User: Which surface of the large T antigen helicase domain from B-lymphotropic polyomavirus does this 63-residue minibinder cover?

Target: NSWDVFQNILQLITTSQPKKRNVLIKGPINSGKTTLASAFMHFFDGKALNINCPADKLSFELGCAIDQFCVLLDDVKGQITLNKHLQPGQGVNNLDNLRDHLDGTIKVNLEKKHVNKRSQIFPPVIMTMNEYLLPPTIGVRFALHLHLKPKAYLKQSLEKS

Starting binder: MSERERQLRRLVERLARIIRENPDSDEAAFARFILEFLSSTVPDIEVEVEDGREFRIRIRLRR

Co-folded model of the target and the binder:
Amino acid sequence: NSWDVFQNILQLITTSQPKKRNVLIKGPINSGKTTLASAFMHFFDGKALNINCPADKLSFELGCAIDQFCVLLDDVKGQITLNKHLQPGQGVNNLDNLRDHLDGTIKVNLEKKHVNKRSQIFPPVIMTMNEYLLPPTIGVRFALHLHLKPKAYLKQSLEKS
Amino acid sequence: MSERERQLRRLVERLARIIRENPDSDEAAFARFILEFLSSTVPDIEVEVEDGREFRIRIRLRR
């Protein structure tokens, strides 16, 4: 039920145990995944990051994670099949470079515009994506995988606000 | 104090602000739920509630 889901997300994000802290929210368009993720970011005062970018711009986007309790990797793009036509910089392609960030076991170098580089443990991640394939090496770094259904969750969210 | 502890303190302060600004709202109710959850899952944080409309937060570090 929805309260168990909220509690599980809270448990992972707040305790932020190395290798046991990230949440993946998958679902089709209009499944409520963005609404759910945004609600958590509102309470956590978290930042949404766009990793659907070329690899050489990734480091500056990641710099927005400096000092954040939690970050959202929003609308990460991938592929439905083993099609090799994915463009460079689509989000799933960048995830291979983020294994240490996702693990939370060692400090990573973060760079923010107009600020010197900082070394810190990357914050825990909520990631949203459509029903794309996710490499198993990346999938194991998300302790909770949620698959949302359309309409029912969105109705509940609107009634609560 | 570690970076995560600083982040948790800022989160607790944000949740407390949400509660104070509109204490009877659904938003405040959820913020209270998160604070109670933090108190039960993070051993170095204590959250103290004085009454149903006012909320006092005390953060303590274990030695």
């Amino acid at each position: 039920n929805s309260w168990d889901v909220f509690q599980n997300i809270l448990q992972l994000i707040t305790t932020s145990q190395p290798k046991k802290r990230n949440v993946l929210i998958k679902g089709p368009i209009n499944s409520g995944k963005t609404t759910l993720a945004s609600a958590f970011m509102h309470f956590f005062d978290g930042k949404a990051l766009n990793i659907n970018c070329p690899a050489d711009k990734l480091s500056f986007e990641l710099g927005c994670a400096i000092d954040q309790f939690c970050v959202l990797l929003d609308d990460v793009k991938g592929q439905i099949t083993l099609n090799k036509h994915l463009q460079p910089g689509q989000g799933v392609n960048n995830l291979d470079n983020l294994r240490d960030h996702l693990d939370g076991t060692i400090k990573v170098n973060l760079e923010k515009k107009h600020v010197n580089k900082r070394s810190q443990i990357f914050p825990p991640v909520i990631m949203t994506m459509n029903e794309y394939l996710l490499p198993p090496t990346i999938g194991v770094r998300f302790a909770l995988h949620l698959h949302l259904k359309p309409k029912a969750y969105l109705k509940q969210s609107l009634e609560k606000s | 104090m570690s970076e995560r502890e600083r982040q948790l303190r800022r989160l607790v302060e944000r949740l407390a602000r949400i509660i104070r600004e509109n204490p009877d709202s659904d938003e405040a109710a959820f913020a209270r739920f998160i604070l109670e959850f933090l108190s039960s899952t993070v051993p170095d944080i204590e959250v103290e509630v004085e009454d149903g409309r006012e909320f006092r937060i005390r953060i303590r570090l274990r030695r």

Advisor: Two binder helices cover a largely hydrophobic patch that includes the target's helical Phe6, Leu10, Phe43 and Phe44 and the loop residue Phe69. His42, Asp45 and Asp67 offer polar partners. All structures and binding effects described here are computed, not measured.

User: The first trial is I18V. What happens?

Advisor: Ile18, in the binder's first helix, rests against target Phe43. With valine, predicted binding is weaker, and the starting design remains the running best. No reliable pose emerges, but the shorter side chain may fall short of the ring.

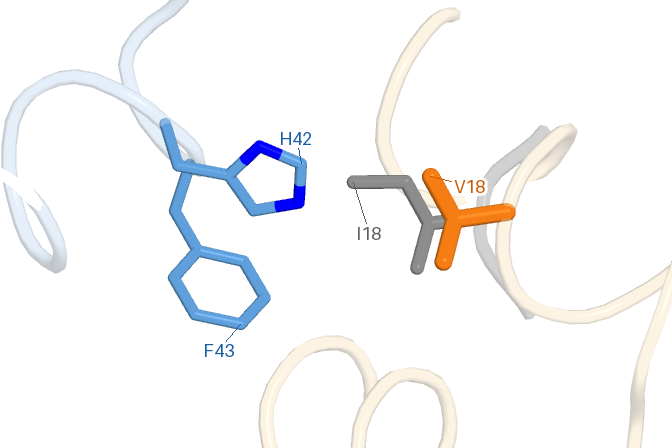
I18V near target His42 and Phe43, with the old side chain gray, the new one orange and target residues blue. Only one of the repeated predictions is pictured each time, with dashes for its possible hydrogen bonds; some don't hold up in repeat predictions, and the text doesn't count them.

User: What about E27A with I34E?

Advisor: In the binder's second helix, Glu27 hydrogen-bonds to target His42 and touches Phe43, while Ile34 meets target Leu10 and Phe43. Predicted affinity decreases sharply, so both replacements are dropped. The pose is uncertain. Losing a hydrogen bond and placing a charge among hydrophobic residues could each be costly.

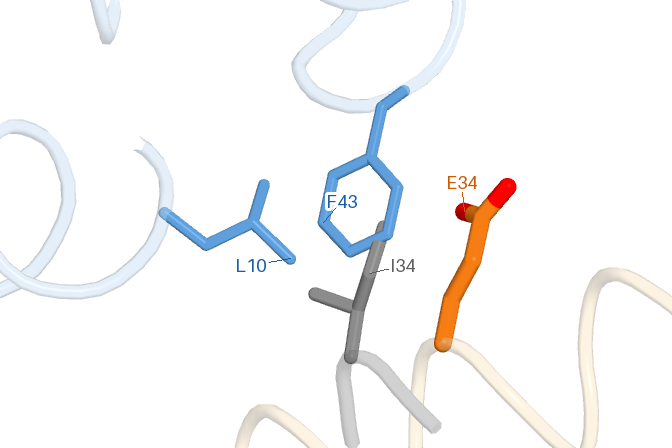
I34E beside target Leu10 and Phe43.

User: And E27W alone?

Advisor: This replaces the same binder glutamate that pairs with target His42. Predicted binding is weaker, and Glu27 stays. There is no dependable structure to inspect, though a bulky indole is probably a poor substitute for a carboxylate that can accept the histidine's hydrogen bond.

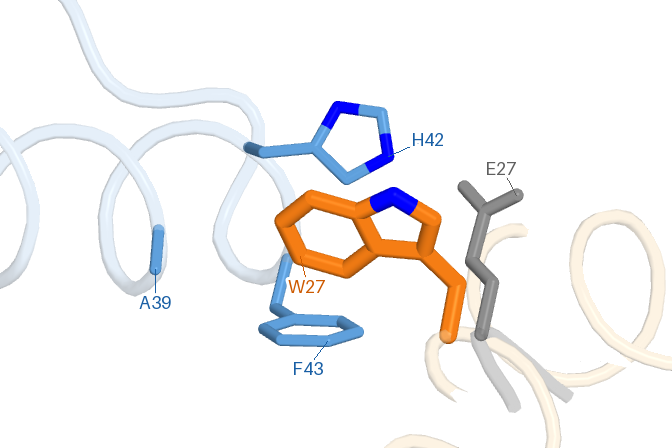
E27W with target Ala39, His42 and Phe43.

User: How do L8Y and F37Y fare together?

Advisor: Binder Leu8 touches target Phe69, and binder Phe37 lies against target Leu10 and Gln11. Predicted affinity is about the same, so neither is kept. The tyrosines preserve those contacts and add hydrogen bonds to the target backbone, Tyr8 at Thr14 and Tyr37 at Gln7. These may only repay the cost of taking the hydroxyls out of water.

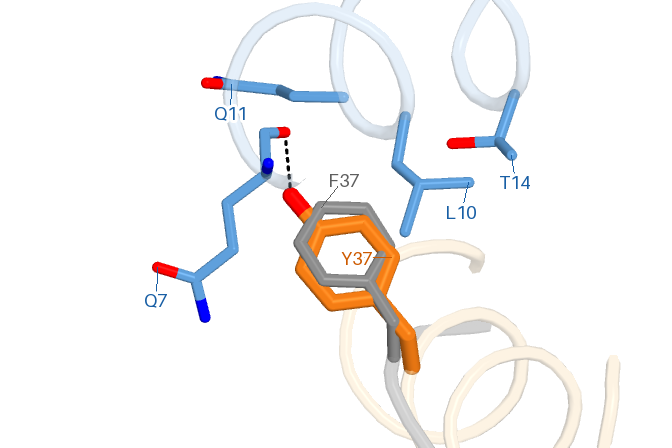
F37Y among target Gln7, Leu10, Gln11 and Thr14.

User: What does F30L with F37W do?

Advisor: Binder Phe30 sits among target Trp3, Phe6 and Phe43, and Phe37 again starts against target Leu10 and Gln11. The pair gives weaker predicted binding and is discarded. No trustworthy pose results. Leucine might fit poorly or tryptophan might crowd its neighbors, but the trial cannot separate them.

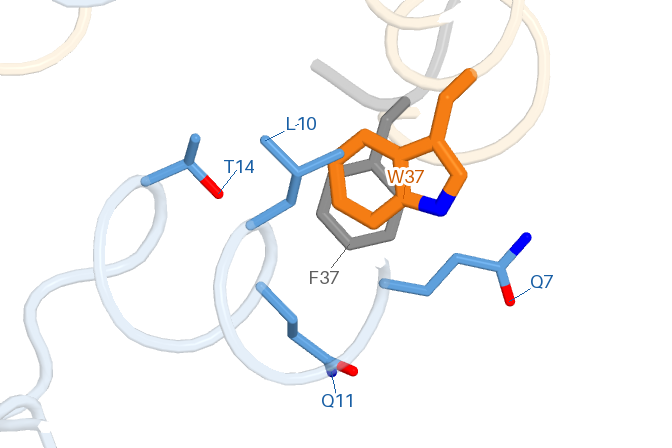
F37W with target Gln7, Leu10, Gln11 and Thr14.

User: What about F33M?

Advisor: The binder's Phe33 contacts target Gln7 and Leu10. Predicted binding is essentially unchanged, and the running best stands. Methionine reaches target Trp3 instead, suggesting that a flexible hydrophobic chain can find comparable contact nearby.

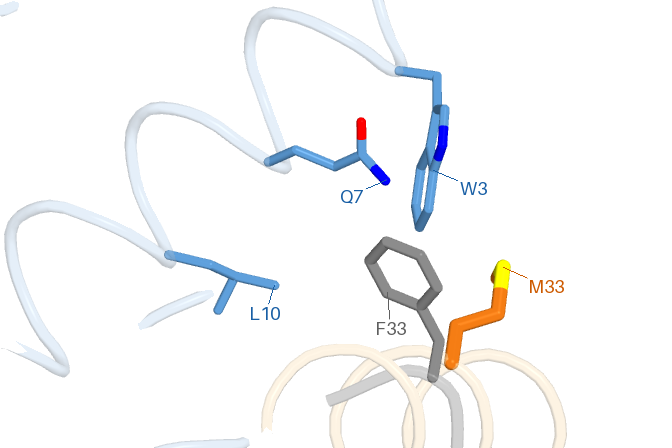
F33M near target Trp3, Gln7 and Leu10.

User: And F30I by itself?

Advisor: It removes the binder ring lying among target Trp3, Phe6 and Phe43. Predicted affinity increases, making this the running best. Ile30 touches only Phe43, but binder Phe33 and Ile34 now reach target Phe6. A compact, branched residue may let the helix settle more snugly. Leucine was only tried alongside F37W, so the two cannot be compared directly.

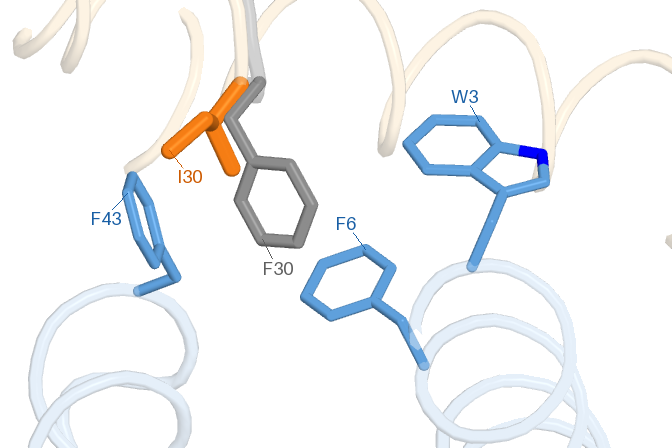
F30I with target Trp3, Phe6 and Phe43.

User: On that design, what does L38M do?

Advisor: Binder Leu38 leans on target Thr14. The replacement leaves predicted affinity about level and is not adopted. Met38 still meets Thr14. Elsewhere, binder Phe37 gains contact with target Gln7, while binder Arg14 loses a hydrogen bond to target His42, shifts that may offset each other.

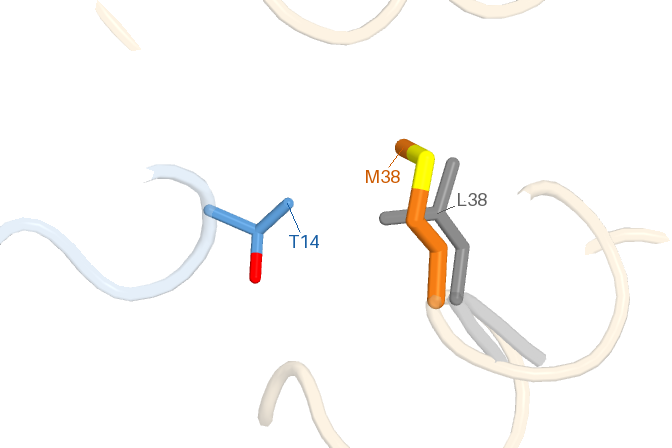
L38M beside target Thr14.

User: How about R4G with R10L?

Advisor: Binder Arg4 hydrogen-bonds to the backbone of target Ile13 and Phe69 and lies against Phe69 and Pro124. Binder Arg10 bonds to the backbone of target Asp67. Predicted binding is much weaker, so both arginines stay. The pose is unreliable, but neither new side chain can make those bonds, and glycine may also loosen the helix. Their separate costs are unknown.

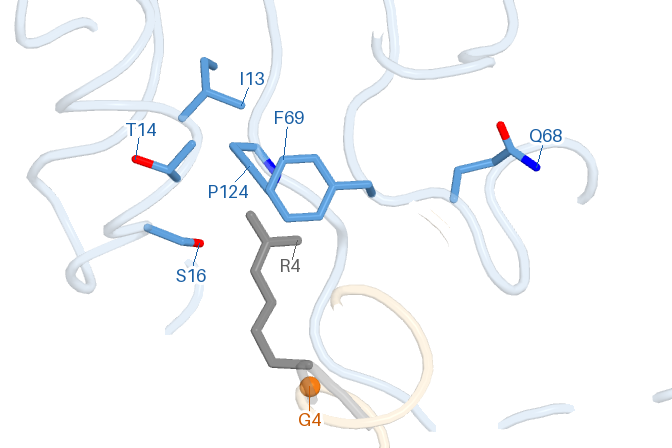
R4G with target Ile13, Thr14, Ser16, Gln68, Phe69 and Pro124.

User: What happens with A31R?

Advisor: The binder's small Ala31 sits against target Phe43. Predicted affinity decreases steeply, and the replacement is rejected. Without a credible pose the reason is an inference: a spot that suits a methyl group probably cannot house a long, charged chain.

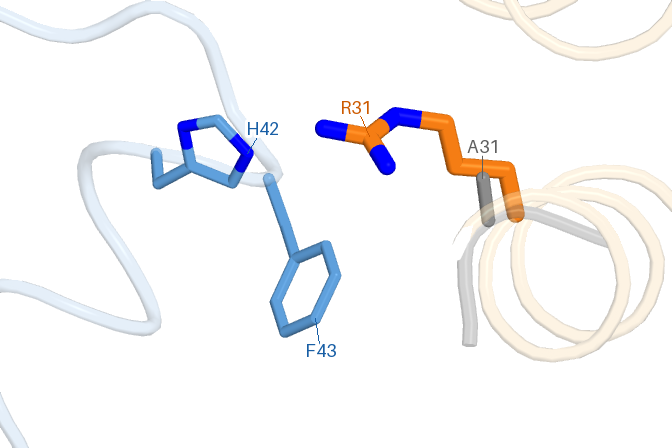
A31R near target His42 and Phe43.

User: And Q7L with T41I?

Advisor: Binder Gln7 lies against target Asp67, Gln68 and Phe69, while binder Thr41 just grazes target Gln11. Together they give stronger predicted binding and join the running best. Leu7 keeps Asp67 and Phe69, and Ile41 settles against Gln11 and Thr14. Binder Phe37 also gains target Gln7, although binder Arg14 loses a bond to target His42 and binder Phe33 leaves target Leu10. More buried nonpolar surface is a plausible reason, but neither replacement can be credited alone.

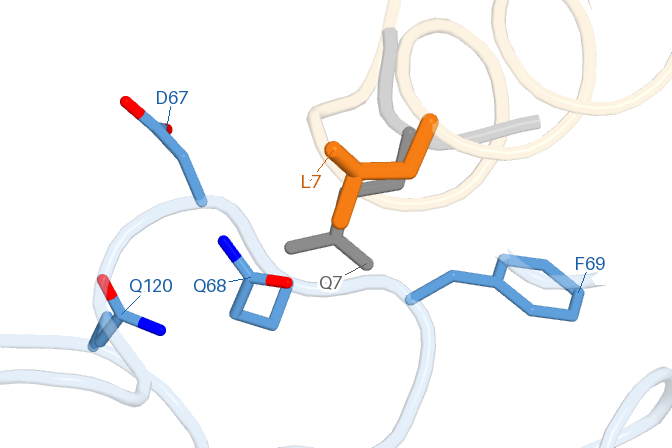
Q7L with target Asp67, Gln68, Phe69 and Gln120.

User: What do L11V and L38I do from there?

Advisor: Binder Leu11 contacts target Phe44 and Phe69, and binder Leu38 contacts target Thr14. Predicted affinity increases, and both enter the running best. Val11 and Ile38 keep the same partners, while binder Arg14 regains its hydrogen bond to target His42. A subtle change in how the helices sit could be responsible, though which replacement matters is unresolved.

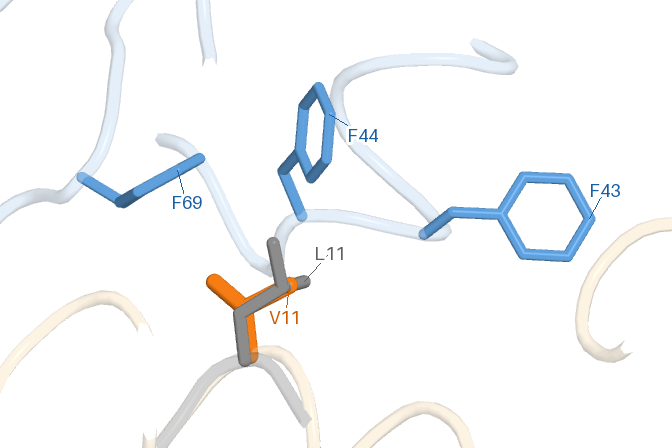
L11V with target Phe43, Phe44 and Phe69.

User: How does I34T fare?

Advisor: Binder Ile34 now touches target Phe6, Leu10 and Phe43. Threonine makes predicted binding weaker, so isoleucine stays. Thr34 retains only Leu10, and binder Arg4 loses contact with target Ser16. A smaller, more polar residue probably underfills this hydrophobic site, consistent with the earlier pair containing I34E.

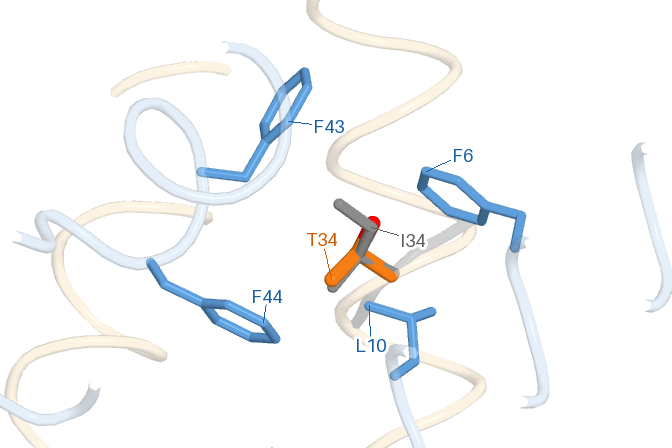
I34T among target Phe6, Leu10, Phe43 and Phe44.

User: What about E3H with R9L?

Advisor: Binder Glu3 sits near the similarly charged target Asp67, while binder Arg9 has no persistent target contact. Predicted binding shows no real change, and neither is carried forward. His3 touches and hydrogen-bonds to Asp67, Leu9 remains out of contact, and binder Arg6 moves away from target Arg118. The seemingly better electrostatics may count for little at a solvent-exposed edge.

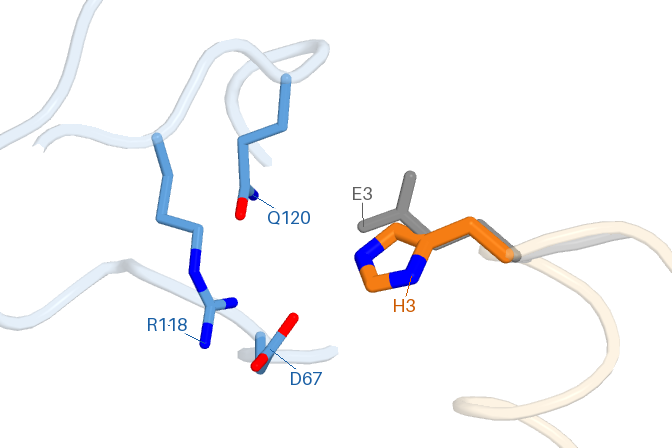
E3H near target Asp67, Arg118 and Gln120.

User: And R10K with I38V?

Advisor: Binder Arg10 bonds to the backbone of target Asp67, and binder Ile38 rests on target Thr14. Predicted affinity holds roughly steady, leaving the running best as it is. Lys10 only brushes Asp67, while Val38 keeps Thr14. The arginine's bond therefore seems dispensable, at least in this pairing.

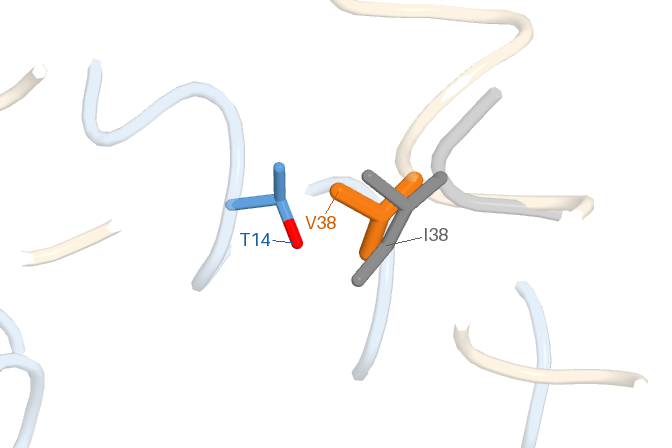
I38V beside target Thr14.

User: What happens with R14F and A31E?

Advisor: Binder Arg14 hydrogen-bonds to the side chain and backbone of target His42 and forms a salt bridge with Asp45. Binder Ala31 adjoins target Phe43. Predicted binding is far weaker, and both replacements are dropped. Phe14 touches Asp45 without those polar bonds, and Glu31 puts a charge against Phe43. Binder Ile18 also loses Phe43, and binder Glu27 no longer rests against His42. Either replacement could be responsible, although A31R already suggests that position 31 resists larger, charged residues.

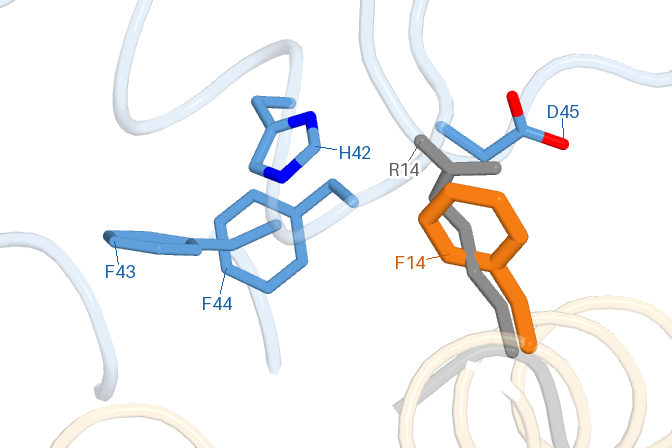
R14F with target His42, Phe43, Phe44 and Asp45.

User: Which design is best overall?

Advisor: The one carrying Q7L, L11V, F30I, L38I and T41I. Its predicted binding is much stronger than the starting design's, and its interface is modelled with confidence.

Final binder: MSERERLLRRVVERLARIIRENPDSDEAAIARFILEFISSIVPDIEVEVEDGREFRIRIRLRR

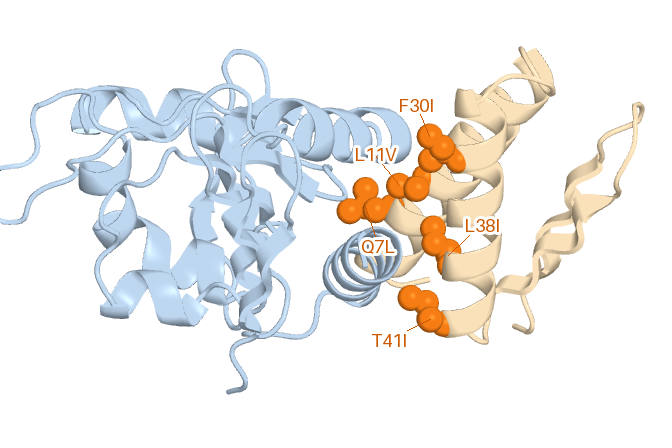
The whole final complex, with the target pale blue, the binder pale orange and side chains that differ from the start as orange spheres.

User: So what does this target want from a binder?

Advisor: The predictions favor closely fitted hydrophobic side chains around target Phe43 and Leu10: isoleucine at binder positions 18, 30 and 34, and a small alanine at 31. They also favor Leu7 and Val11 against target Phe69, and Ile38 and Ile41 against target Thr14, although these gains come in pairs. Binder positions 33 and 38 tolerate some other hydrophobic residues.

Around that core, the predictions favor keeping binder Arg4 for the backbone of target Ile13 and Phe69, Arg14 for target His42 and Asp45, and Glu27 for His42. The evidence for both arginines comes from paired replacements.

They argue against large charged residues at binder position 31, polar ones at 34, shortening 18, and tryptophan at 27. Extra hydrogen bonds from binder positions 3, 8 and 37 bring no clear predicted gain in the combinations tried.